The target is a universal stress protein from Nitrosopumilales, possibly a single domain of it.

Target sequence: MVITTKKILVPLDGSKNALRGLDMAIHIARQSHGTITALSVKSVPGIYALHPLGFLDFNSMTEIKKLLDEAKLRAAKRGIQLTGKTIAGDPGYDIARFANNSKNGIDLVVIGARGRSPAKEFILGSVSNYVVHKSKKPVLVVK

Starting nanobody, numbered sequentially along the chain: DVQLVESGGGLVQPGGSLRLSCAASESIDDDFSMAWYRQGPGEQRELVAVIVTEDRSDYADSVKGRFTISRDNAKNMVYLLMSNLRPEDTAVYYCNRLDSEPWGQGTQVTVSS

Binding was never measured, and every structure and outcome described here is a computed prediction.

## Step 1: p.Ser33Glu

The binder's Ser33, in CDR1, forms a backbone hydrogen bond with target Gln81. Replacing it with glutamate is predicted to weaken binding greatly, and the starting design remains the current lead. The variant has no reliable placement on the target. A longer, charged side chain may not fit where the backbone approaches so closely.

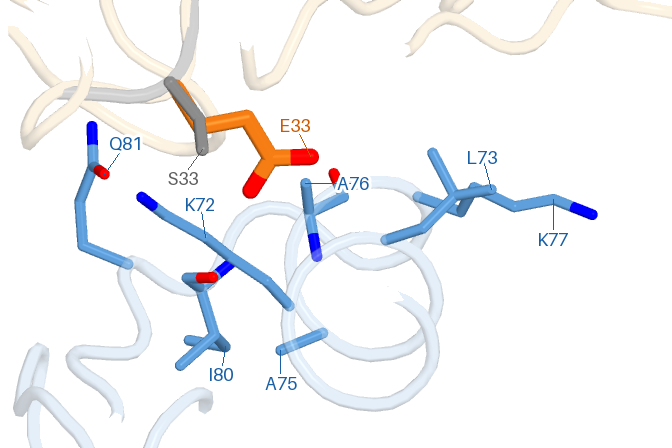
The p.Ser33Glu variant is laid onto the earlier pose near target Lys72, Ala76 and Gln81, with the old side chain gray, the new one orange and target residues blue. Throughout, dashed lines are the polar contacts of just the one model drawn; the description keeps to bonds found in a majority of the models.

## Step 2: p.Asp31Pro

Asp31, also in CDR1, only grazes target Lys72 and Gln81. With proline here the design is far inferior by the score, and the edit is dropped. No dependable pose emerges. Proline restricts the backbone and lacks an amide hydrogen, so it may distort the loop that presents binder Asp30 and Ser33 for hydrogen bonding.

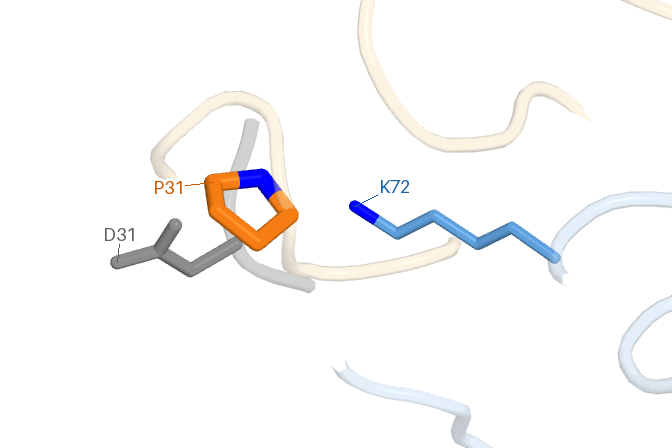
The p.Asp31Pro variant is overlaid on the earlier pose beside target Lys72.

## Step 3: p.Ser33Trp

Ser33, the backbone partner of target Gln81, now becomes tryptophan. Binding is predicted to weaken sharply, so serine stays. The complex again cannot be placed with confidence. Since a charged and an aromatic replacement both fare badly, their common feature, greater size, is the likely difficulty.

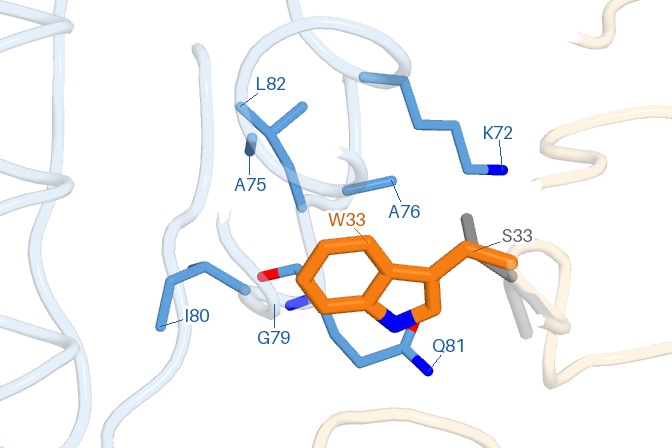
The p.Ser33Trp variant is superimposed on the earlier pose near target Lys72, Ala76 and Gln81.

## Step 4: p.Ser57Gly + p.Leu98Trp

Ser57 in CDR2 brushes target Leu73, while Leu98 in CDR3 rests against target Ala76, Gly79 and Gln81. The pair is far inferior by the score and is discarded. Its binding geometry is uncertain. Tryptophan could crowd the junction of the target's helix and loop, or glycine could loosen CDR2, and the two effects cannot be separated.

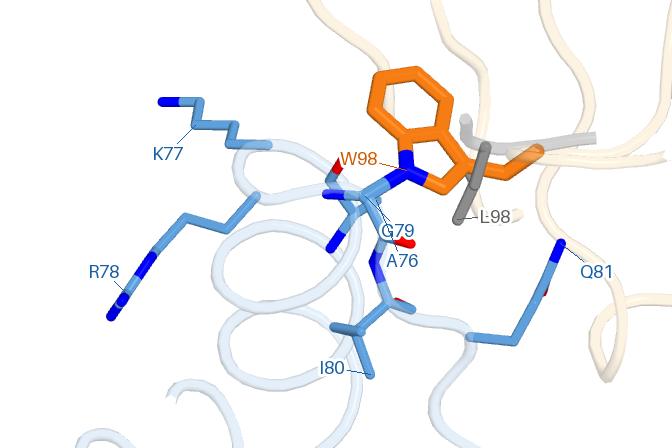
The p.Leu98Trp edit is shown with target Ala76 through Gln81.

## Step 5: p.Val52Gly + p.Leu98Phe

Val52 in CDR2 lies against Lys72 and Leu73 of the target helix, and Leu98 covers target Ala76, Gly79 and Gln81. Together the edits are predicted to weaken binding, leaving the current lead unchanged. No trustworthy pose is available. Glycine removes a nonpolar side chain and phenylalanine adds a rigid ring, either of which might spoil the fit.

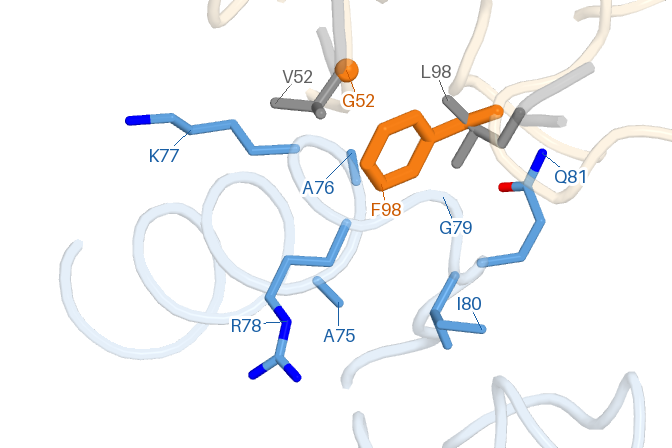
The p.Val52Gly + p.Leu98Phe variant is laid onto the earlier pose beside target Ala75 through Gln81.

## Step 6: p.Phe32Tyr

Phe32 in CDR1 makes only marginal contact with target Gln81. The tyrosine variant is superior by the score and becomes the current lead. Its contact with Gln81 is still marginal, so the contacts do not explain the gain. The added hydroxyl may simply suit a partly exposed position.

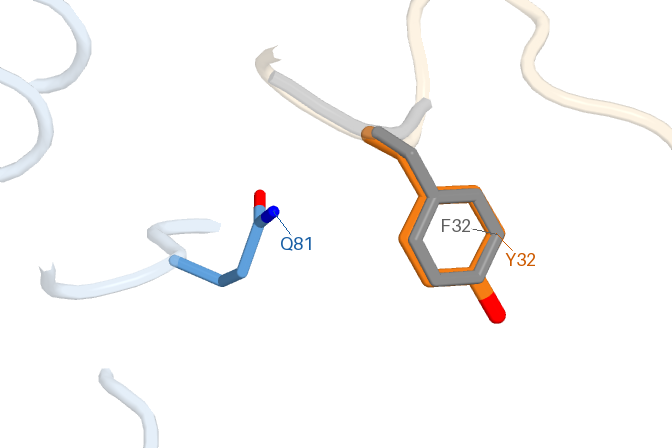
The p.Phe32Tyr edit is shown beside target Gln81.

## Step 7: p.Asp58Trp

Asp58 in CDR2 sits against target Leu73 and forms a salt bridge with target Lys77. A large predicted weakening of binding follows its replacement by tryptophan, and aspartate is retained. The variant finds no convincing pose. Tryptophan cannot pair with the lysine's charge, and its bulk may also obstruct the approach to the helix.

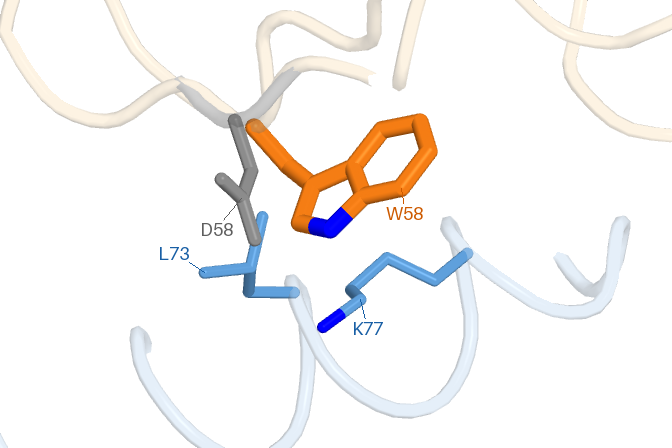
The p.Asp58Trp variant is overlaid on the earlier pose near target Leu73 and Lys77.

## Step 8: p.Arg56Leu

Arg56 in CDR2 forms a salt bridge with target Glu70. Leucine in its place is predicted to strengthen binding, and the edit joins p.Phe32Tyr in the current lead. Leu56 gives up the charge pair but settles against target Asp69 and Leu73. An exposed salt bridge often contributes little because water competes for both charges, so covering the nonpolar Leu73 is plausibly worth more.

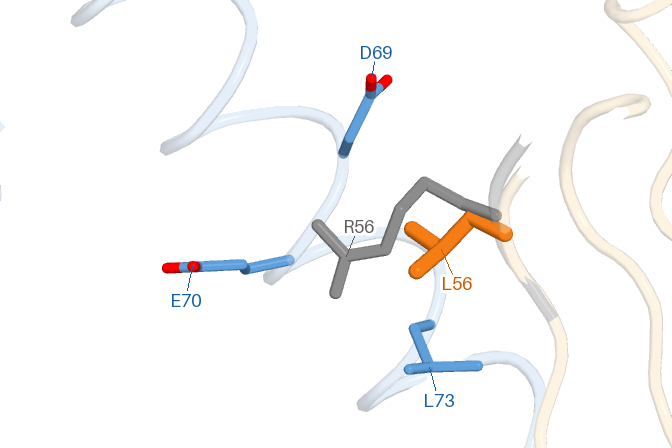
The p.Arg56Leu edit is shown with target Asp69, Glu70 and Leu73.

## Step 9: p.Asp31Glu + p.Glu101Thr

Asp31 lightly touches target Lys72 and Gln81, whereas Glu101 in CDR3 has no consistent contact with the target. By the score this combination is far superior, and both edits enter the current lead.

The longer Glu31 also reaches target Leu82 and Thr83, though only faintly, and Thr101 makes no lasting contact. Elsewhere in the binder, Tyr32 now packs against target Gln81, and Leu98 gains a hydrogen bond from its backbone to that of Gln81. The benefit may therefore come from better seating on the target loop, but neither edit can be credited alone.

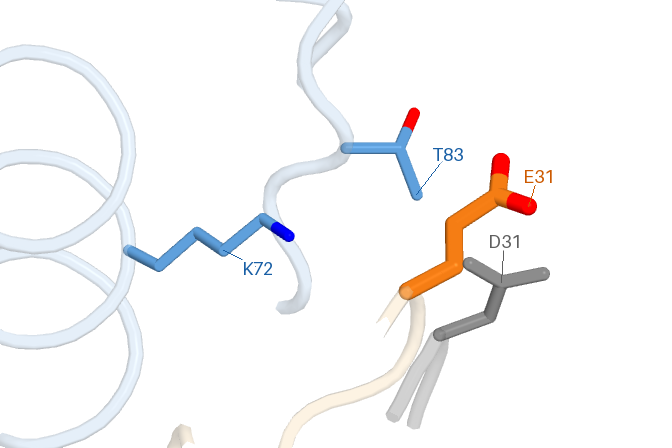
The p.Asp31Glu edit is shown with target Lys72 and Thr83.

## Step 10: p.Leu98Ile

In the current lead, Leu98 contacts target Ala76, Gly79, Ile80 and Gln81 and shares a main-chain hydrogen bond with Gln81. Its isomer isoleucine is predicted to weaken binding substantially and is not kept. Ile98 touches the same residues, but the hydrogen bond disappears. Isoleucine branches closer to the backbone, which probably hinders the alignment that this bond requires.

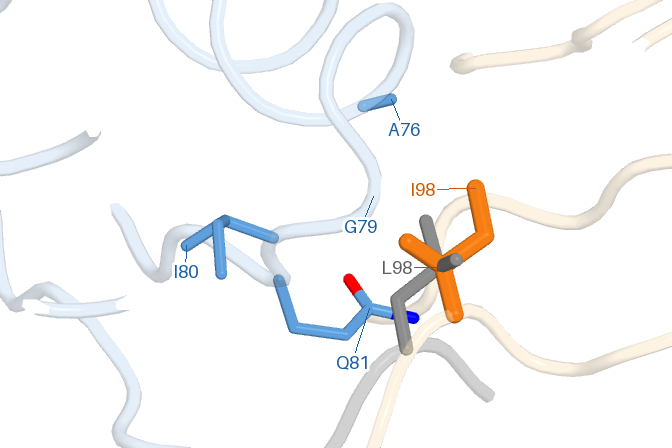
The p.Leu98Ile edit is shown against target Ala76, Gly79, Ile80 and Gln81.

## Step 11: p.Leu98Ile + p.Asp99Gln

Here the same replacement of Leu98, with its packing and its bond to target Gln81, is joined by an edit at Asp99, which skims target Thr35 and Gln81. The result is inferior by the score, and the current lead stands.

Gln99 hydrogen-bonds to the backbone of target Gly34 and Gln81 and leans on Ile80, while binder Asp58 regains contact with target Leu73. However, Ile98 loses its hold on Gln81, binder Tyr32 no longer packs there, and binder Ser33 and Arg97 lose their backbone bonds to it. The setback is smaller than with isoleucine alone, suggesting that glutamine partly compensates.

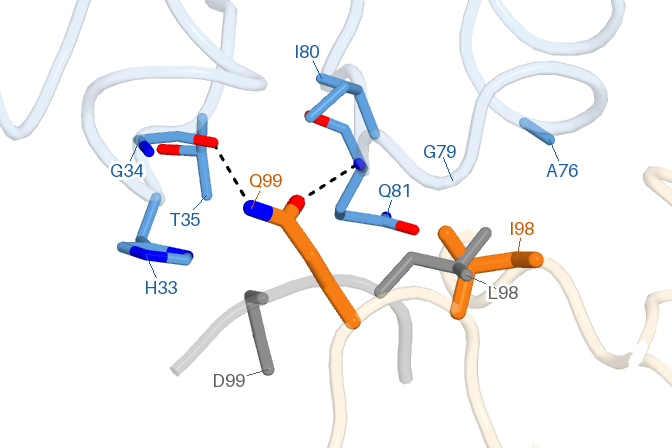
The p.Leu98Ile + p.Asp99Gln edits are shown with target residues including Gly34, Ile80 and Gln81.

## Step 12: p.Asp30Asn + p.Tyr32Gln

In CDR1, Asp30 makes a backbone hydrogen bond with target Lys72, and Tyr32 lies against target Gln81. These edits are predicted to weaken binding, so neither is carried forward.

Asn30 preserves the bond, and binder Val50 gains contact with target Lys77. Gln32, however, scarcely reaches Gln81, and binder Leu98 loses its main-chain bond there. The aromatic ring may help steady this region, although removing a negative charge near Lys72 could also matter.

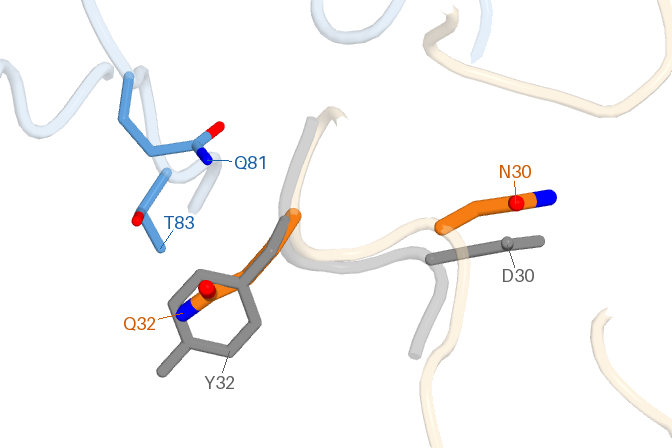
The p.Asp30Asn + p.Tyr32Gln edits are shown with target Gln81 and Thr83.

## Step 13: p.Val52Pro + p.Arg97Gly

Val52 packs against target Lys72 and Leu73, and Arg97 in CDR3 has a backbone hydrogen bond with target Gln81. The score marks the double variant as inferior, and it is set aside.

Both new residues keep those contacts, yet binder Tyr32, Leu47 and Leu56 lose their packing against target Gln81, Lys77 and Leu73, respectively. Proline and glycine both alter backbone preferences, so either may shift the surrounding binding surface.

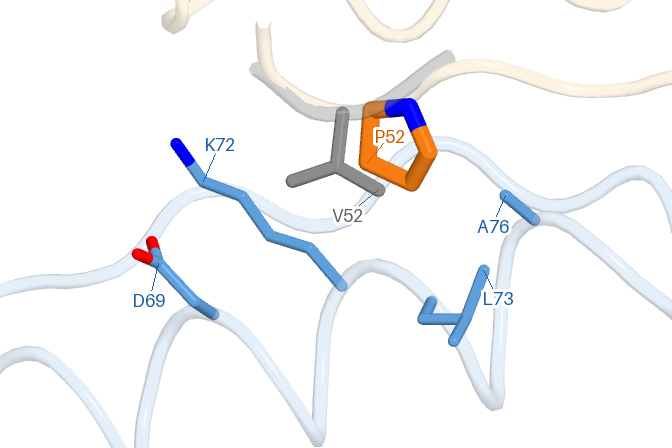
The p.Val52Pro edit is shown with target Asp69, Lys72, Leu73 and Ala76.

## Step 14: p.Leu56Ile

Leu56 rests on target Asp69 and Leu73. Isoleucine leaves predicted binding essentially unchanged, and the current lead keeps leucine. Ile56 contacts the same residues. Unlike position 98, this site appears to accept either branching pattern, perhaps because its role is simply nonpolar packing.

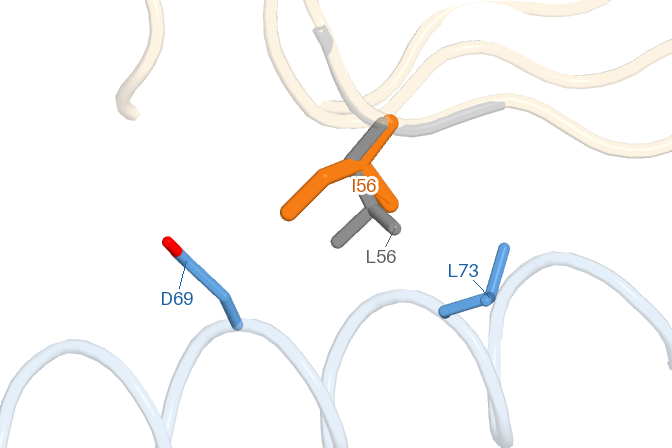
The p.Leu56Ile edit is shown beside target Asp69 and Leu73.

## Step 15: p.Glu31Asp + p.Asp99Asn

Glu31 makes faint contacts with target Lys72, Gln81, Leu82 and Thr83, and Asp99 with target Thr35 and Gln81. The pair is predicted to weaken binding severely and is not adopted.

Asp31 falls short of Thr83, Asn99 bonds to the backbone of target His33 and Gly34, and binder Ser33 gains a hydrogen bond to Gln81. Meanwhile, binder Arg97 and Leu98 both lose their backbone bonds to Gln81. Asn99 may draw CDR3 out of position, or the shorter residue 31 may undo the earlier seating.

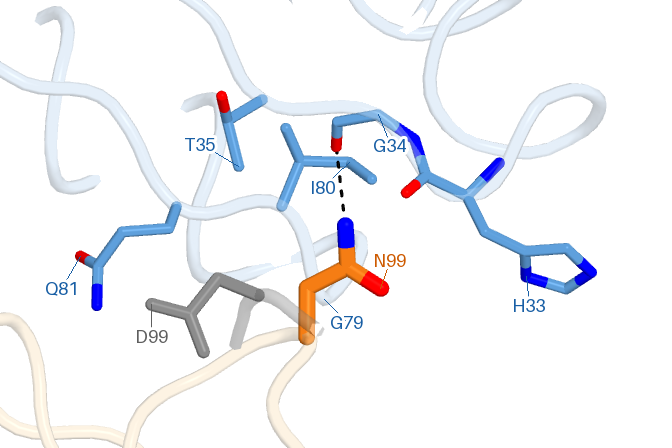
The p.Asp99Asn edit is shown with target His33 through Thr35 and Gly79 through Gln81.

## The resulting design

The best design is the one from step 9, carrying p.Asp31Glu + p.Phe32Tyr + p.Arg56Leu + p.Glu101Thr. It is far superior to the start by the score, and its interface is predicted with confidence.

Final sequence: DVQLVESGGGLVQPGGSLRLSCAASESIDDEYSMAWYRQGPGEQRELVAVIVTEDLSDYADSVKGRFTISRDNAKNMVYLLMSNLRPEDTAVYYCNRLDSTPWGQGTQVTVSS

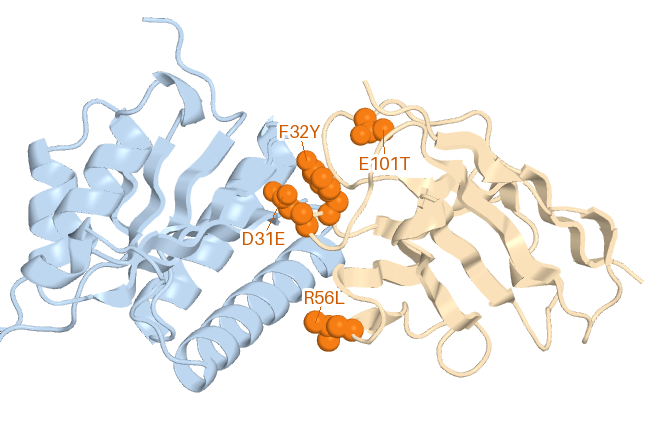
The whole final complex is shown with the target pale blue, the binder pale orange and the side chains that differ from the start as orange spheres.

## What the target wants from a binder

Along the target helix, the predictions favor moderately sized aliphatic side chains: binder Leu56 against Asp69 and Leu73, Val52 against Lys72 and Leu73, Val50 against Ala76, and framework Leu47 against Lys77. Isoleucine serves about equally well at 56. Binder Asp58 supplies a counter-charge for target Lys77, and Asp30 a backbone bond with Lys72.

At the following loop, they favor backbone hydrogen bonds to target Gln81 from binder Ser33, Arg97 and Leu98, with a small residue at 33, tyrosine at 32 and leucine at 98. Glu31 and Thr101 are supported only as a pair.

The predictions disfavor larger residues at binder position 33, proline at 31, tryptophan at 58 and isoleucine at 98. Aromatics at 98, glycine or proline at 52, and amides at 99 also warrant caution, although each was tested only alongside another edit. Above all, they favor preserving the backbone bonds to Gln81, since every variant seen to lose one scores worse, even when it gains contacts elsewhere.